# Editing a nanobody against the phage tail tube protein GTA-gp10

Our target was GTA-gp10, from Alphaproteobacteria: MTHIAFFGDGEKTFLLPSEQILELERKTGTGIGAIYARVMTGQFQFDDIIEVIRLGLIGGGTTPMEAQALVEAYAKPTPIIEVFQLAADILEARWSGKVETETVSGLPA

Our starting binder was this nanobody: QLQLVESGGGLVQPGGSLRLSCEASGFLVSLANVAWYRQAPGKQRELVAFINFRGETEYADSVKGRFTISRDNAKNTVYLQMNSLRPEDTAIYYCAKVRYSSREEVPAYWGKGTPVTVSS

The two are predicted to dock like this:
Amino acid sequence: MTHIAFFGDGEKTFLLPSEQILELERKTGTGIGAIYARVMTGQFQFDDIIEVIRLGLIGGGTTPMEAQALVEAYAKPTPIIEVFQLAADILEARWSGKVETETVSGLPA
Amino acid sequence: QLQLVESGGGLVQPGGSLRLSCEASGFLVSLANVAWYRQAPGKQRELVAFINFRGETEYADSVKGRFTISRDNAKNTVYLQMNSLRPEDTAIYYCAKVRYSSREEVPAYWGKGTPVTVSS
């Protein structure tokens, strides 16, 4: 499932199809289940969350060159808590498979 | 795997109080946005209270002043203190992990719910 969020200079589409999951596993040296668990418990390595974002951009249709440039400009220099939050949302969308079409700010209706 | 387990529901008289608990596993509540929702029979699920990772809170208008959301990071648990309960508060109460996105989304992870009945 896709995740859509503002990132850097505009709205971006993030998607982790099987190819990007396999590349993520190869880059991090561990399985997707372990990656998910360590991200969600705050035990991630910095490269875990950067690579989730980069590979999510590629799977969402951004070219590899542009995805690398975007993470260099807007992810690596950004407060780690914000990078973590985006990476977690990307993983969650692929993990759960649900993408809600209704927009909610997290405020009570 | 991410889990949320609600407890503390039950039968209470109007004007009474209950404290609901939501014990999380597989993620840290201190790093998460967590919310309480409720669903009465035949009605849509509605947001009741929200606490973000910074500890900032928000409430539905219908419960403001009566309900308080809080958390205990050491116990990895989120609470909903419900005071001055009314019959219209009768519902199944669900704890949910909410995404960080600026876009509003229906949570992907829900607890099983804990029933609350407010009646004489």

Let's begin with the site, numbering each chain sequentially rather than by an antibody scheme. The target's helices offered nonpolar side chains, such as Met40, Ile81 and Phe84, alongside polar Gln85 and acidic Asp89 and Glu92. The binder's three variable loops, CDR1 to CDR3, met these helices, with further contacts near both ends of the target chain.

Every structure and outcome here was predicted by a model, and none was verified by experiment.

## R99Y

With the starting design as the baseline, R99Y sharply lowered predicted affinity. The binder's Arg99, in CDR3, had rested against target Ala93. Tyrosine replaced a flexible, positive side chain with a neutral ring near an acidic surface. That may have been the cost, but the variant had no reliable pose to inspect.

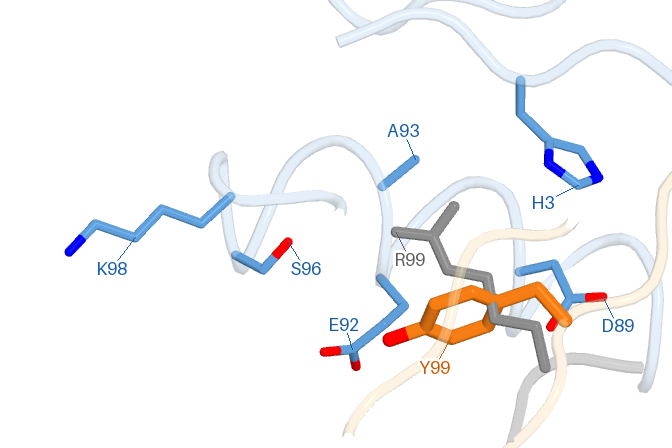
R99Y is shown with the old side chain gray, the new one orange, and target residues including Asp89, Glu92 and Ala93 blue. These views use one predicted model apiece and draw its polar contacts as dashes; only those that persist from model to model count as bonds in the text.

## R99K and Y100T

The CDR3 edits R99K and Y100T weakened predicted binding. The binder's Tyr100 had lain across target Phe84, Gln85, Ala88 and Asp89, its backbone hydrogen-bonded to Asp89. Threonine offered less surface, while lysine kept the charge at 99. The new pose was uncertain, and this pair alone could not separate the effects.

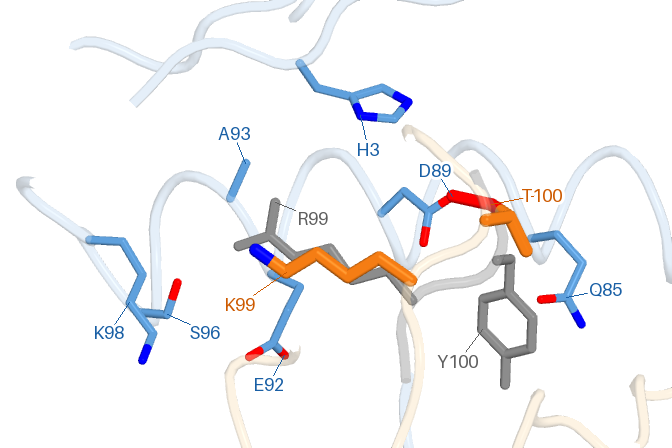
R99K and Y100T appear with target Gln85, Asp89, Glu92 and Ala93.

## Y59F and Y100D

The variant with Y59F and Y100D was built from the working design, still the original, and was predicted to be much the weaker binder. Tyr59, in the binder's CDR2, had made no lasting target contact. Aspartate at 100 might have been repelled by target Asp89, although paired edits and an unresolved pose left that a guess.

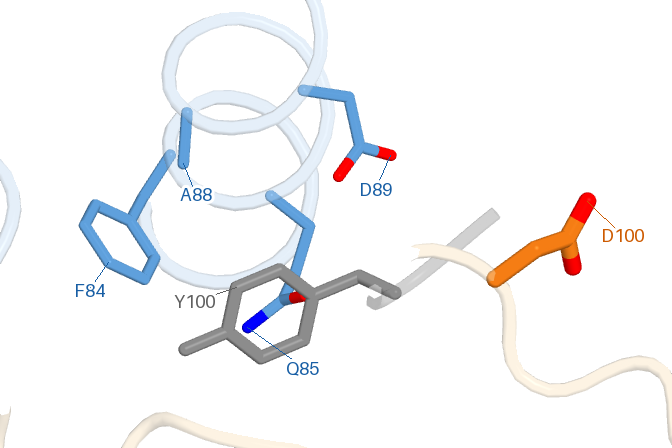
Y100D appears with target Phe84, Gln85, Ala88 and Asp89.

## E58K and V106A

Against the working design, E58K with V106A lowered expected affinity. The binder's Glu58, in CDR2, had touched target Leu107 and Pro108, while its Val106, in CDR3, met target Glu100. Either reversing the charge or trimming the side chain could have mattered; no dependable structure emerged.

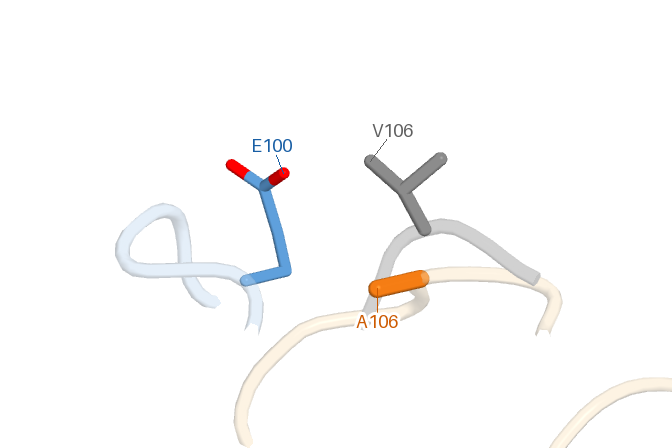
V106A appears with target Glu100, the variant laid onto the earlier design's pose.

## K97M

The CDR3 edit K97M greatly weakened modelled binding. The binder's Lys97 had only grazed target Met40, which hardly explained such a loss, and the variant could not be placed confidently. Methionine is similar in size but neutral, so the charge may have mattered.

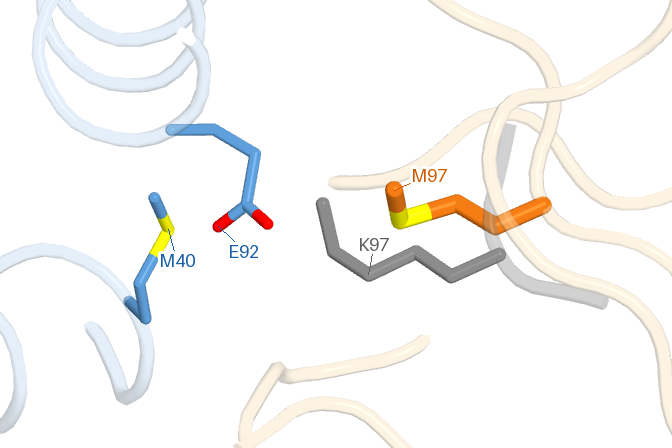
K97M appears with target Met40 and Glu92.

## G26S and R99Y

Built from the working design, the variant with G26S and R99Y was computed to bind far more weakly. The binder's Gly26, in CDR1, had brushed target Met40 and Thr41; the new contacts were uncertain. R99Y had done comparable harm alone, and serine evidently offered no rescue.

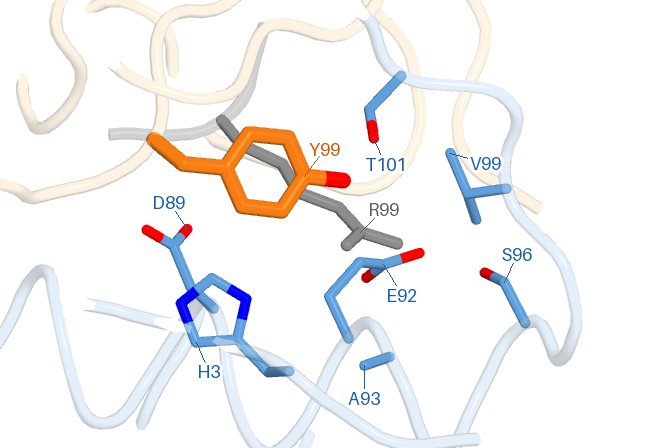
R99Y appears with target His3, Asp89, Glu92 and Ala93.

## R99K

With the working design as the baseline, R99K alone lowered predicted affinity. Positive charge at this binder position was therefore apparently not enough. Arginine's longer reach or broad, flat tip may have suited the surface around target Ala93, though no trustworthy pose confirmed this.

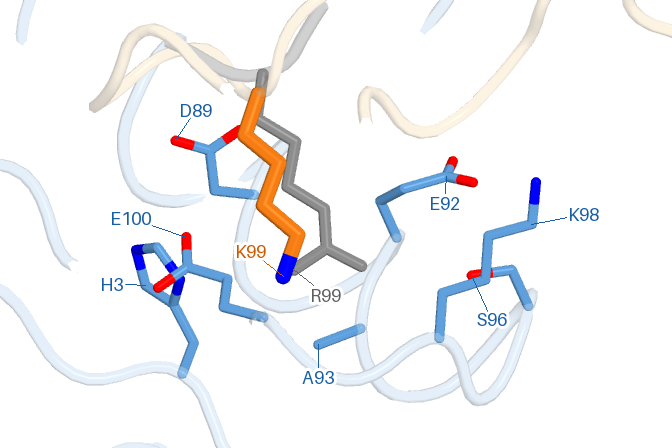
R99K appears with target His3, Asp89, Glu92 and Ala93.

## L28Y and R103A

L28Y in CDR1 and R103A in CDR3 together weakened computed binding. The binder's Leu28 had leaned on target Thr41, and its Arg103 on target Ile4. One edit added bulk, while the other removed reach and charge. With the pose unsettled, neither could be singled out.

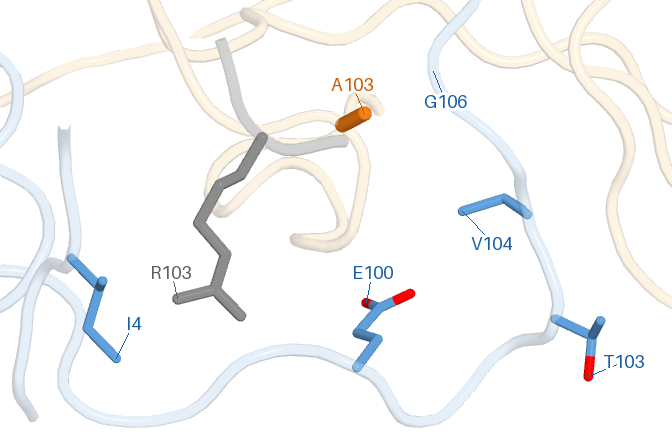
R103A appears with target Ile4, Glu100 and Val104.

## Y100T and Y109N

The variant carrying Y100T and Y109N was predicted to be a weaker binder than the working design. The binder's Tyr109, in CDR3, had hydrogen-bonded to target Tyr36, Glu92 and Trp95. Both edits traded rings for small polar groups, perhaps sacrificing packing, but the resulting arrangement was unclear.

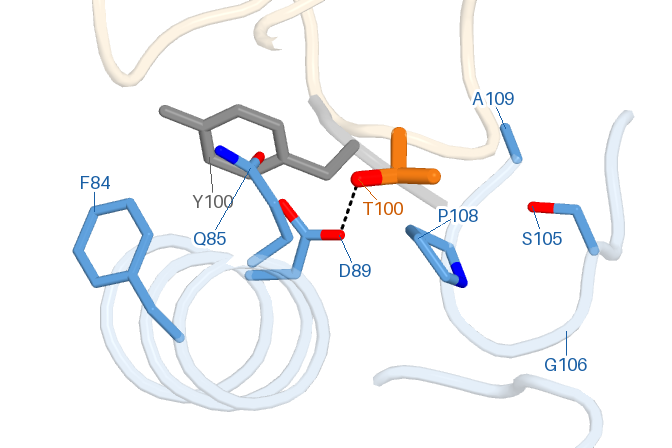
Y100T appears with target Phe84, Gln85 and Asp89.

## F50N and Y109G

F50N with Y109G kept predicted affinity about level with the working design. Binder position 50, in CDR2, had no stable target contact before or after. Glycine gave up Tyr109's contacts, but the binder shifted and its Arg99 gained a hydrogen bond to the backbone of target Gly97, possibly compensating. The original remained the working design.

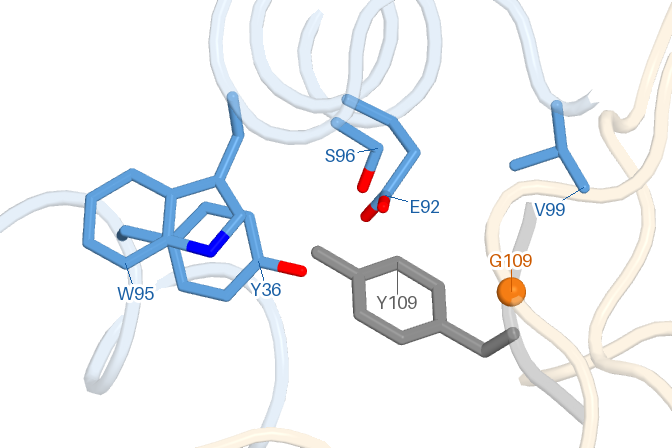
Y109G appears with target Tyr36, Glu92 and Trp95.

## F53Y and Y100I

F53Y in CDR2 and Y100I in CDR3 together strengthened predicted binding. The binder's Tyr53 sat against target Ile81 and Gln85, as phenylalanine had, while its Ile100 only skimmed target His3 and Asp89. Its Ser101 lost a backbone hydrogen bond to Asp89.

So where was the gain? Probably in a shift of the whole binder. Its Leu28 formed a backbone-to-backbone hydrogen bond with target Met40, its Leu31 backbone bonded to target Gln85, and its Arg54 made a salt bridge with target Glu82. Neither edit could claim sole credit, and both entered the working design.

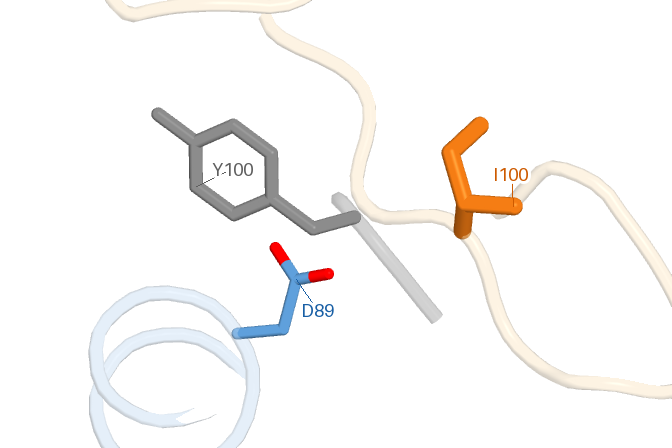
Y100I appears with target Asp89, the old binder laid onto the new pose.

## E58T

The E58T variant, built from this new working design, was predicted to be neither stronger nor weaker. The binder's Glu58 no longer had a steady partner, whereas threonine met target Pro108. Binder Leu47 gained packing against target Leu107, but binder Ser102 lost it against target Phe6. The trade seemed even, and the edit was not kept.

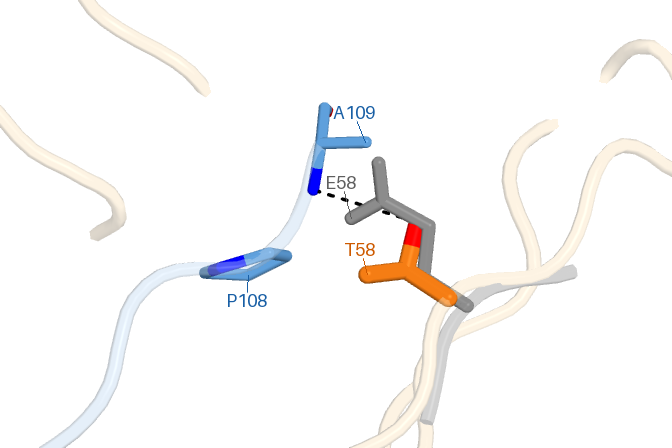
E58T appears with target Pro108 and Ala109.

## N33T and S101N

Relative to the working design, N33T with S101N lowered modelled affinity. Binder position 33, in CDR1, lost its faint contact with target Gln85. In CDR3, Asn101 gained a hydrogen bond to the backbone of target Ile4, but neighbouring Ser102 lost its own, along with packing against target Ala5 and Phe6. The new bond may have come at the expense of a better fit along that strand.

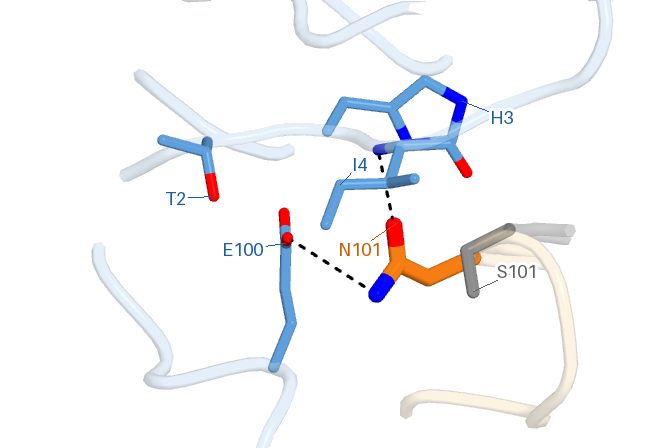
S101N appears with target Thr2, His3 and Ile4.

## Y109H

The CDR3 edit Y109H greatly strengthened predicted binding. In the working design, the binder's Tyr109 had rested on target Glu92 and Ser96 and hydrogen-bonded to Trp95. Histidine stayed against Glu92 and bonded instead to target Tyr36, Glu92 and Ser96. Its smaller ring, able to donate and accept hydrogen bonds, probably matched this polar cluster better. Elsewhere, binder Asn33 gained a hydrogen bond to target Gln85, while binder Ser102 lost contact with target Phe6. The edit was carried forward.

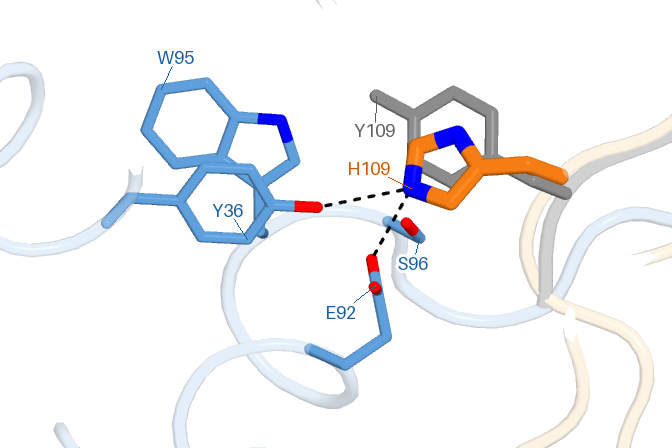
Y109H appears with target Tyr36, Glu92, Trp95 and Ser96.

## R99Y, alongside His109

Built from the updated working design, this R99Y variant was predicted to be much the weaker binder. The binder's Arg99 had hydrogen-bonded to target His3 and lain against Asp89 and Ala93. Tyrosine touched target Asp89, Glu92 and Ala93 but lacked that bond. Hydrogen bonds from binder Asn33, Ile100 and Ser102 to target Gln85, Asp89 and Ile4, respectively, also vanished. Ring packing apparently could not replace arginine's shape and polarity.

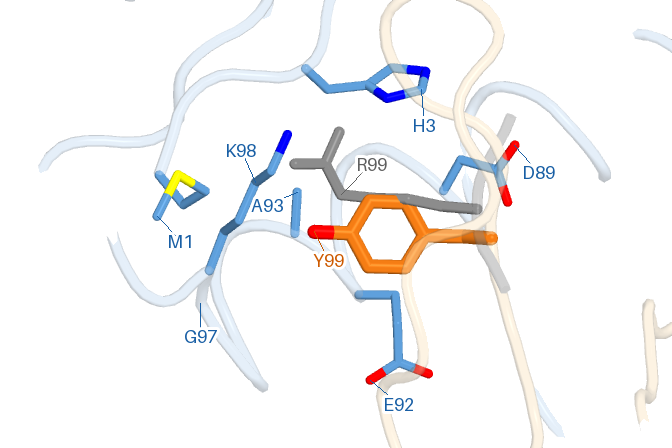
R99Y appears with target His3, Asp89, Glu92 and Ala93.

## R103F and A108V

The CDR3 pair R103F and A108V held expected affinity near the working design's baseline. Phenylalanine surrendered Arg103's salt bridge with target Glu11 and its packing against Ile4. Valine kept alanine's contact with target Glu92 and added packing and a backbone hydrogen bond to Ser96. Other contacts changed too, including the loss of binder Asn33's bond to target Gln85. Gains and losses seemed to cancel, and neither edit was kept.

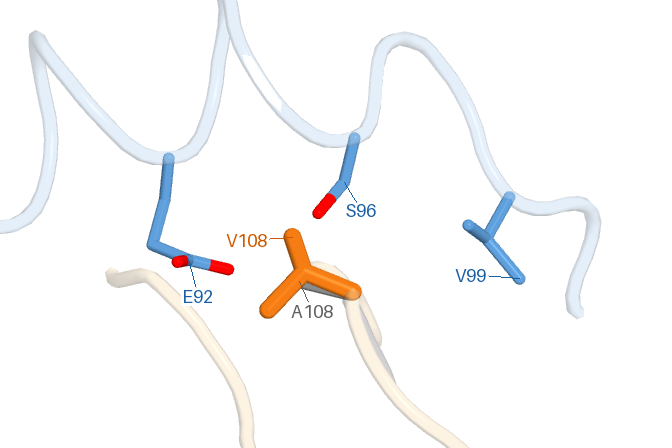
A108V appears with target Glu92, Ser96 and Val99.

## What this target wants

The best design carried F53Y, Y100I and Y109H, and was predicted to bind far better than the start: QLQLVESGGGLVQPGGSLRLSCEASGFLVSLANVAWYRQAPGKQRELVAFINYRGETEYADSVKGRFTISRDNAKNTVYLQMNSLRPEDTAIYYCAKVRISSREEVPAHWGKGTPVTVSS

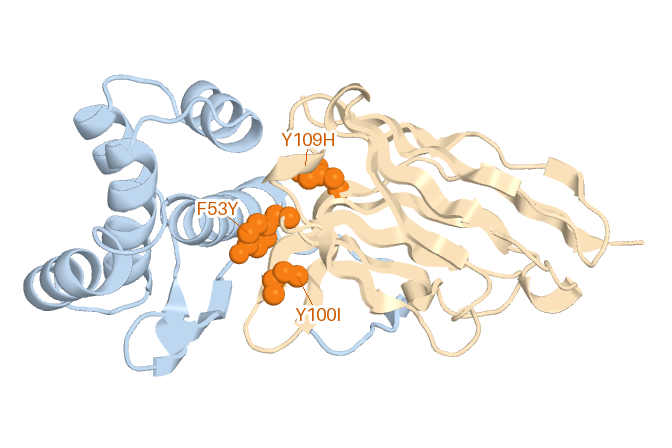
The whole final complex is shown with the target pale blue, the binder pale orange, and side chains that differ from the start as orange spheres.

So what did the predictions favor? In the binder's CDR3, they favored basic and hydrogen-bonding side chains facing the target's acidic helical surface: His109 among target Tyr36, Glu92 and Ser96; Lys97, finally salt-bridged to target Glu92; and Arg99 by target His3 and Asp89. The binder's Ser102 and Arg103 held the target's strands at Ile4 and Glu11.

In CDR1, the favored design kept nonpolar Phe27, Leu28 and Leu31 against target Met40, Thr41 and Phe84. In CDR2, it placed an aromatic ring at 53 on target Ile81, and Arg54 beside target Glu82. Isoleucine at binder position 100 was favored in combination with Tyr53.

The predictions argued against methionine at 97 and against tyrosine or even lysine at 99. Less certainly, since they came only in paired edits, threonine and aspartate at 100 were also choices to avoid.